The target is a DUF3237 domain-containing protein from Hyphomicrobiales. The site of interest comprises a short helix and the strands and loops beside it, and the binder is a 126-residue nanobody.

Target sequence: MTAPTVPTLEKVMTMEATIDPPQQVGADLSIFNVPDGTITGDGFSAKIIAPSADWARPVSDNVLGLDVRLSAQTEAEHYLYFTYFGRVVITENVAGKMAGGEEVHGSEMYFTTNPIVKTNDPALAWMNDTIFVGKMQRTTSASTTSQGHLVYDVYKVV

Starting nanobody: EVQLVESGGGLVQPGGSLRLSCAASGRLSRFLFVAWYRQAPGKGRELVAGIMRDGSTNYADSVKGRFTISRDNAKNTLYLQMNSLRPEDTAVYYCVALSRAPVDDDDPYEMFKLYWGQGTLVTVSS

This is the structural model for those sequences.
């Protein structure tokens, strides 16, 4: 008898990003520019560069679907490119915190993504062959008059 | 444009009751979260009670057991029943709505934006 393989998660990097107020393009599309941020991991750091944004679309009345394309440059002047979808679920507790302008912690909200990474950095080439899961650590939402902030952990699936 | 208009404030003795109403210009059912906030003199605004589209509610600890939030989607009206009022409940009470992700082009609401009413004064004193 063989026990089933259970995938595990290993945290490999953290992203901290500034999120611009949304461009409300229509009922089904909001674009959140990401003008600045950092990505850090074991033995590397990178700065988020243009173009980087989220083409967010509702999945349902309380669930936002993320569609992110994000570029970054490492200190070695190589590139990282992230593409991911995500799901952000707004519950009662989260809605109250958003209404009050409060920070939401990752244990309070489902905010999970599926990054795919492309890179030309030789030290990070393993990322090209890896499936990732992203989880929000903490966030303050962007509004029409203020930027939001996001701290976001990326795990590889082992 | 979303407009929220509160009514029902006034002067009341300690231990008394008031019922606040908030009329919305659009459908309340299109908001993710509707709530009452209050601001006492010299203090910041604080959440009093909120209600999600699915009917789930939350209350500030200071009002639990005394205040009840409710809504009537057919009348587009949010209510706050305030019982056993105390002098510390004196404040301007605001109706607040949080827009949801828009689901059709007829809804001009911005995603996750807060809309505030003008407020109604509640004074609790002998």
């Amino acid at each position: 008898m063989t026990a089933p393989t259970v995938p595990t998660l290993e945290k490999v990097m953290t992203m901290e990003a500034t999120i611009d107020p949304p461009q409300q393009v229509g009922a089904d599309l909001s674009i959140f520019n990401v003008p600045d941020g950092t990505i850090t991991g074991d033995g590397f750091s990178a700065k988020i560069i243009a173009p980087s944004a989220d083409w967010a679309r509702p999945v349902s009345d309380n669930v936002l679907g993320l569609d992110v394309r994000l570029s970054a440059q490492t200190e070695a002047e190589h590139y990282l490119y992230f593409t991911y979808f995500g799901r952000v679920v707004i519950t009662e507790n989260v809605a109250g915190k958003m209404a009050g302008g409060e920070e939401v912690h990752g244990s309070e909200m489902y905010f999970t993504t599926n990054p795919i990474v492309k890179t030309n950095d030789p030290a990070l080439a393993w990322m090209n062959d890896t499936i990732f899961v992203g989880k929000m650590q903490r966030t303050t939402s962007a509004s029409t008059t203020s930027q939001g902030h996001l701290v976001y952990d990326v795990y590889k699936v082992v | 444009e979303v407009q929220l208009v509160e009514s029902g404030g006034g002067l009341v003795q300690p231990g008394g009751s008031l019922r606040l109403s908030c009329a919305a210009s659009g459908r309340l059912s299109r908001f993710l979260f509707v709530a009452w906030y209050r601001q006492a003199p010299g203090k910041g605004r604080e959440l009093v009670a909120g209600i999600m589209r699915d009917g789930s509610t939350n209350y500030a600890d200071s009002v639990k057991g005394r205040f009840t939030i409710s809504r009537d989607n057919a009348k587009n009206t949010l209510y706050l029943q305030m019982n056993s009022l105390r002098p510390e409940d004196t404040a301007v009470y605001y109706c607040v709505a949080l827009s949801r992700a828009p689901v059709d082009d007829d809804d001009p609401y911005e995603m996750f934006k807060l809309y505030w009413g003008q407020g109604t004064l509640v004074t609790v004193s002998s």

All structures and effects below are computed predictions, plausible but not checked by experiment. Residues are numbered sequentially along each chain, without an antibody scheme. Each variant mutates the nanobody and is compared with the reference, the best design so far.

The first variant is F112R/L114F, in CDR3. The starting design has no reliable placement on the target, so neither Phe112 nor Leu114 has contacts to report. The predicted effect is negative. The variant also lacks a clear pose, and the cost cannot be assigned to either the new charge or the new ring.

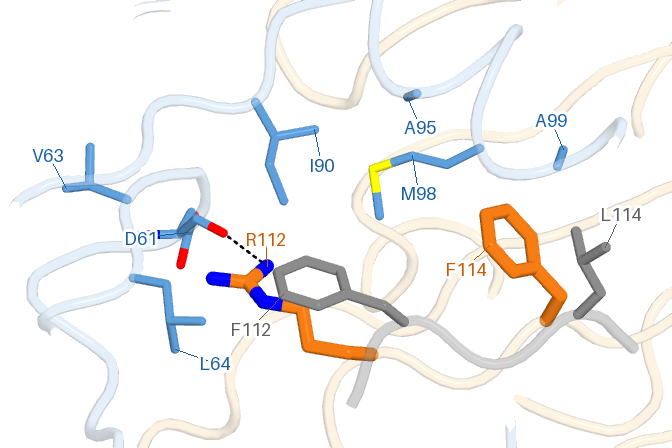
F112R/L114F, with old side chains in gray, new ones in orange and target residues, including Leu64, Ile90, Met98 and Ala99, in blue. Throughout, dashed lines are the polar contacts of just the one model drawn; the discussion ignores those that don't recur across predictions.

F33W/L114Y enlarges Phe33 in CDR1 and Leu114 in CDR3, both without defined partners. The pair is predicted to impair binding. No dependable pose emerges to show whether the extra bulk is responsible.

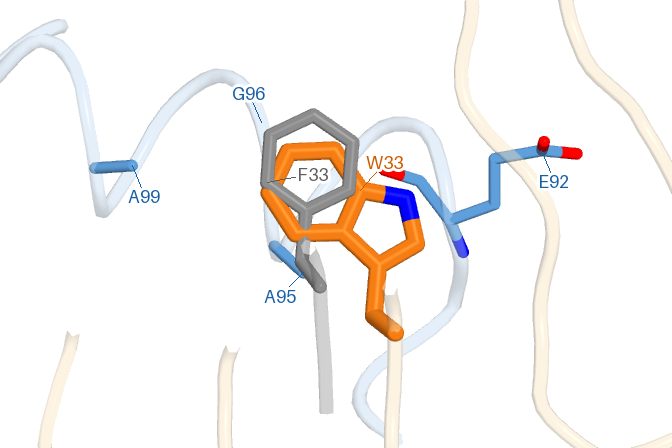
F33W beside target Glu92, Ala95, Gly96 and Ala99.

L32M replaces a branched CDR1 leucine, whose contacts are unknown, with flexible methionine. This is predicted to be harmless, though it brings no gain. The pose remains unresolved, and the start stays the reference.

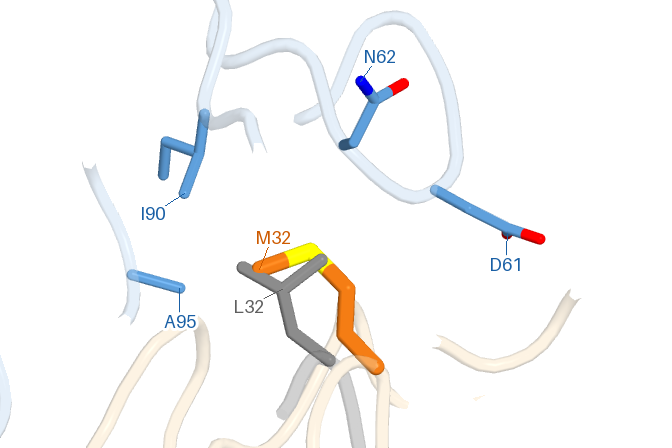
L32M near target Asp61, Asn62, Ile90 and Ala95.

R53H/M111Q largely removes a positive charge from CDR2 and makes a CDR3 side chain more polar, again with no contacts to go on. Together the mutations are predicted to be harmful. With the placement still uncertain, the structure offers no explanation.

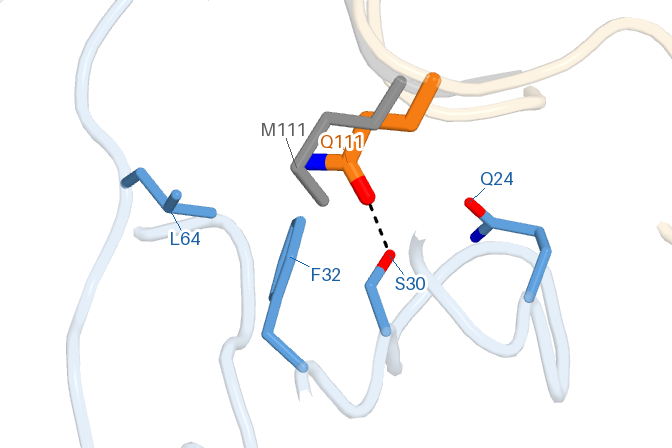
M111Q with target Gln24, Ser30, Phe32 and Leu64.

R100W exchanges CDR3 Arg100, which has no assigned partners, for a large aromatic residue. It is predicted to improve binding and becomes the reference. The nanobody now adopts a defined pose, with Trp100 lying against target Leu64 and Ile90 and hydrogen bonding to the backbone of target Asp61. This nonpolar patch probably suits a ring better than a charged group, which is costly to remove from water.

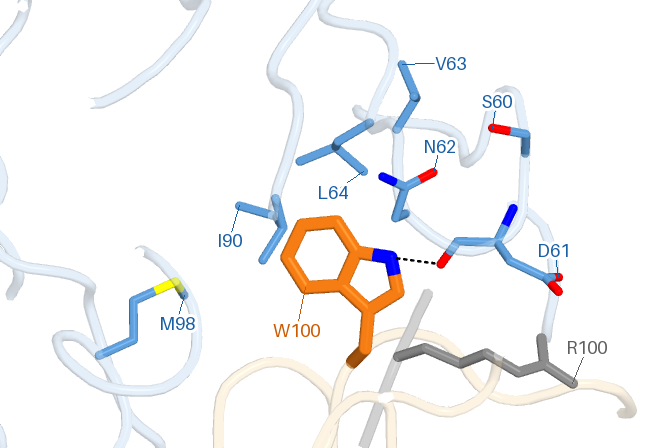
R100W among target Asp61, Leu64, Ile90 and their neighbours.

N58Q/W100R lengthens CDR2 Asn58, which touches target Glu92 and hydrogen bonds to its backbone, and returns arginine in place of the tryptophan on target Leu64 and Ile90. The predicted effect is negative, and the defined pose is lost. Losing the ring is probably enough to explain this, given the previous variant; the effect of Gln58 cannot be separated.

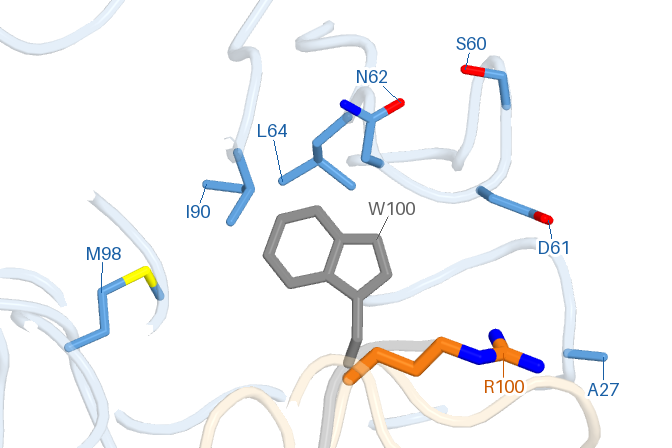
W100R, overlaid on the earlier design's pose, near target Asp61, Leu64 and Ile90.

L114S puts a small polar residue in place of CDR3 Leu114, which rests on Ala99 of the target helix. The predicted effect is strongly positive, and Ser114 joins Trp100 in the reference. Serine keeps the contact with Ala99 and adds a hydrogen bond to its backbone. Carbonyls near the end of a helix often lack partners, so a compact hydrogen bond donor plausibly fits well here.

The surrounding interface also shifts. Binder Leu98, Trp100 and Pro102 gain contacts with target Ala99, Asn62 and Gln24, respectively, while binder Tyr37 leaves Ala99 and binder Met111 leaves Gln24.

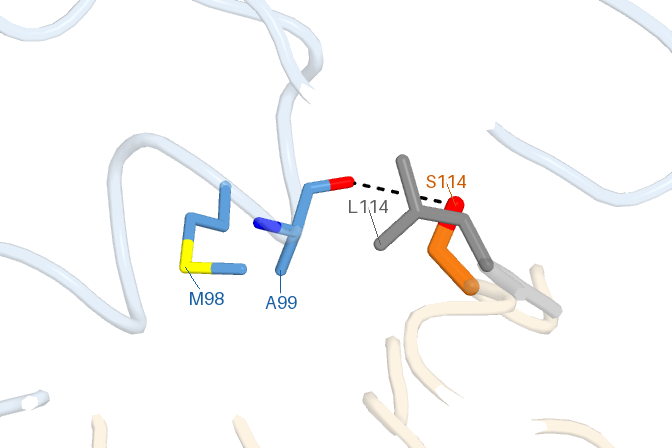
L114S next to target Met98 and Ala99.

F33K introduces lysine where CDR1 Phe33 covers Glu92, Ala95, Gly96 and Ala99 on the target helix. The mutation is predicted to impair binding severely, and no reliable pose remains. Alanine and glycine give this helix face a shallow, largely nonpolar surface. A flat ring probably covers it far better than lysine can, despite the nearby glutamate.

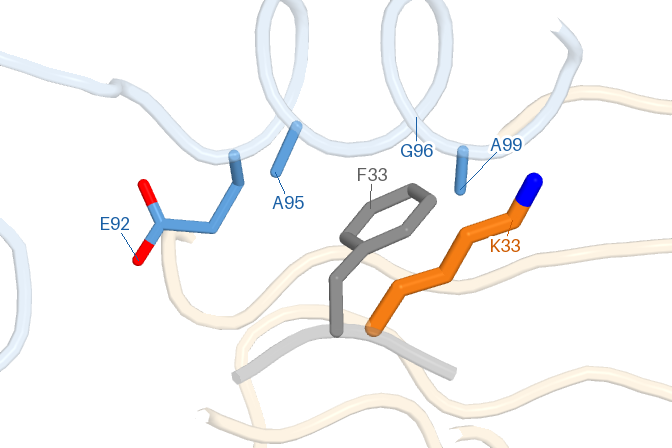
F33K facing target Glu92, Ala95, Gly96 and Ala99.

L98E places an acid at CDR3 Leu98, which sits against target Ala95, Met98 and Ala99. It is predicted to be very harmful. The nanobody no longer has a clear placement, likely because a carboxylate would be buried among side chains that cannot compensate its charge.

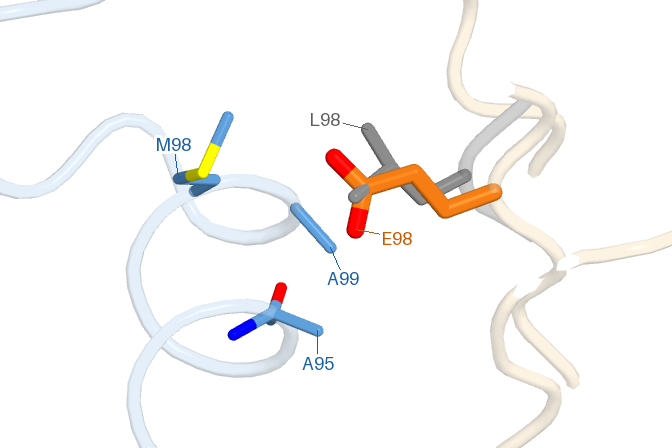
L98E beside target Ala95, Met98 and Ala99.

F33Y adds a hydroxyl to the CDR1 ring that spans the target helix from Glu92 to Ala99. The predicted effect is neutral, so the reference keeps phenylalanine. Tyrosine touches the same helix residues, although binder Pro102 loses contact with target Gln24. Set beside the lysine variant, this suggests that the ring is what matters.

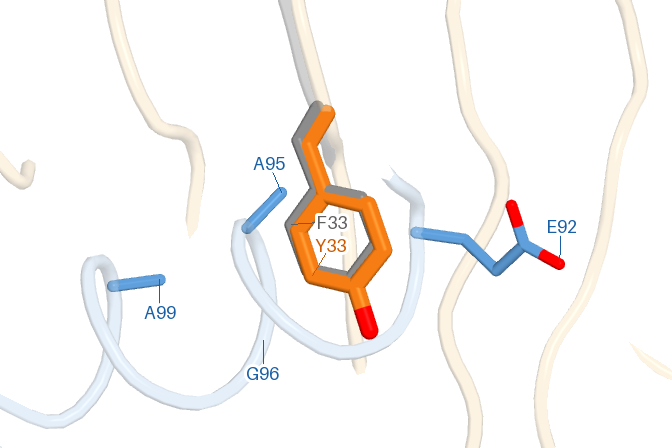
F33Y against target Glu92, Ala95, Gly96 and Ala99.

L98S shortens the binder leucine that meets target Ala95, Met98 and Ala99, without adding charge. This is predicted to impair binding greatly, and the pose becomes uncertain. Buried charge is therefore unlikely to be the whole explanation for L98E: both mutations remove hydrophobic bulk that the helix appears to need.

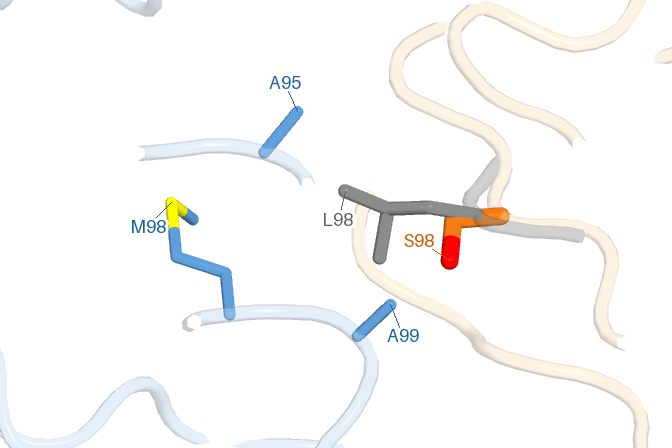
L98S with target Ala95, Met98 and Ala99.

D105E extends CDR3 Asp105, which only grazes target Gly26 and Ala27. The change is predicted to be harmless but no help, and it is not kept. Glu105 has no persistent target contact, consistent with a peripheral position where either acid can face solvent.

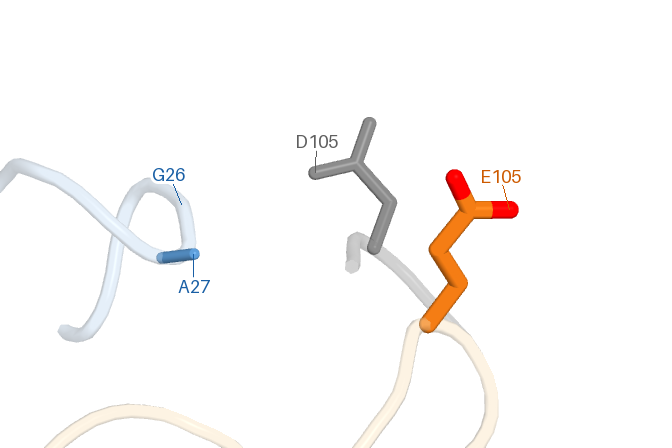
D105E near target Gly26 and Ala27.

M52W puts a bulky indole at CDR2 Met52, which leans on target Thr91 and Glu92. Its predicted effect is strongly negative. The variant has no dependable pose, perhaps because rigid tryptophan cannot fit where methionine bends around the start of the helix.

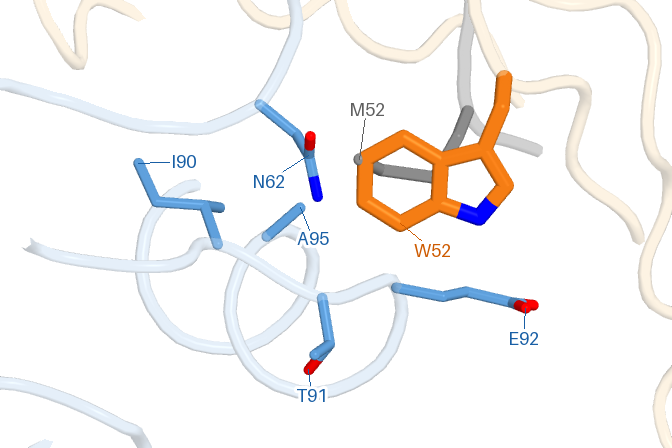
M52W near target Ile90, Thr91 and Glu92.

S56R/S114N alters CDR2 Ser56, which brushes target Glu92, and CDR3 Ser114, which hydrogen bonds to the backbone of target Ala99. Predicted binding is essentially unchanged, and neither mutation is carried forward. Arg56 contacts Glu92 and forms a salt bridge with it, Asn114 preserves serine's contact and hydrogen bond, and binder Val96 now reaches Ala99. Asparagine seems able to do serine's job, and an exposed salt bridge often adds little, though opposing effects could also cancel.

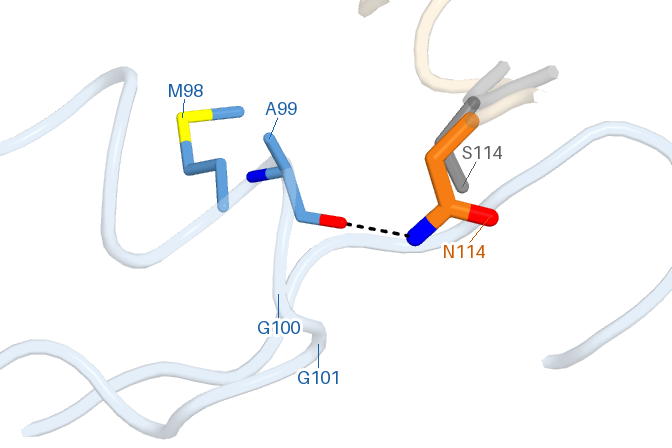
S114N alongside target Met98, Ala99, Gly100 and Gly101.

D54S/W100Y changes CDR2 Asp54, which has no lasting target contact, and CDR3 Trp100, which in the reference lies across target Pro58, Asp61, Asn62, Val63, Leu64 and Ile90. The pair is predicted to be helpful and becomes the reference.

Tyr100 stays against Pro58, Asp61 and Ile90 and hydrogen bonds to the Val63 backbone, while Ser54 lightly touches Asp61. Binder Tyr109 gains target Gly26, binder Pro102 loses target Gln24, and binder Met111 loses target Phe32 and Leu64. The benefit may come from the new hydrogen bond, from removing a negative charge near target Asp61, or from both; no variant separates them.

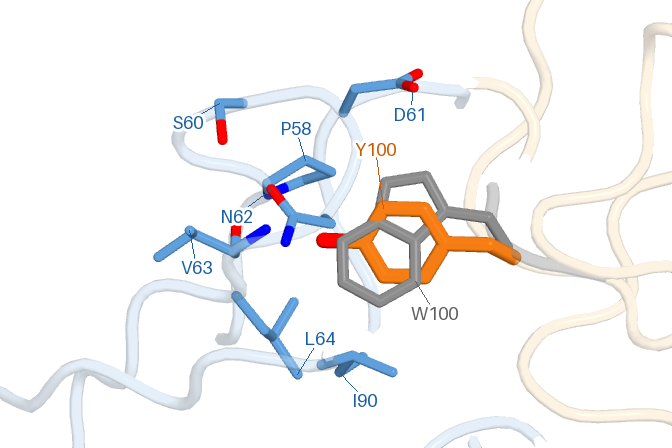
W100Y among target Pro58, Asp61, Val63, Leu64 and Ile90.

The best design overall carries D54S/R100Y/L114S relative to the start. It is predicted to bind far better, with a confidently modelled interface.

Final nanobody: EVQLVESGGGLVQPGGSLRLSCAASGRLSRFLFVAWYRQAPGKGRELVAGIMRSGSTNYADSVKGRFTISRDNAKNTLYLQMNSLRPEDTAVYYCVALSYAPVDDDDPYEMFKSYWGQGTLVTVSS

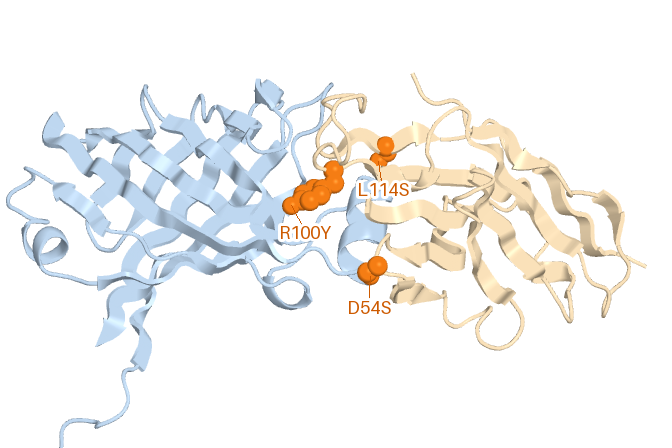
The final complex, with the target in pale blue, the binder in pale orange and side chains that differ from the start as orange spheres.

The predictions favor a binder that covers the target helix with nonpolar side chains and hydrogen bonds to exposed backbone. On the nanobody, this means phenylalanine or tyrosine at 33, leucine at 98, flexible methionine at 52 and a small polar residue such as serine at 114. Position 100 favors an aromatic ring between target Asp61 and Ile90, with tyrosine doing best when paired with Ser54.

In the final model, binder Phe112 adds hydrophobic contact with target Leu64, Ile90 and Met98, binder Tyr37 and Asn58 hydrogen bond to the helix backbone, and binder Arg53 pairs with target Asp61, although none is tested alone. The predictions argue against lysine at 33, tryptophan at 52, acidic or small polar residues at 98 and arginine at 100, and they rank leucine well below serine at 114.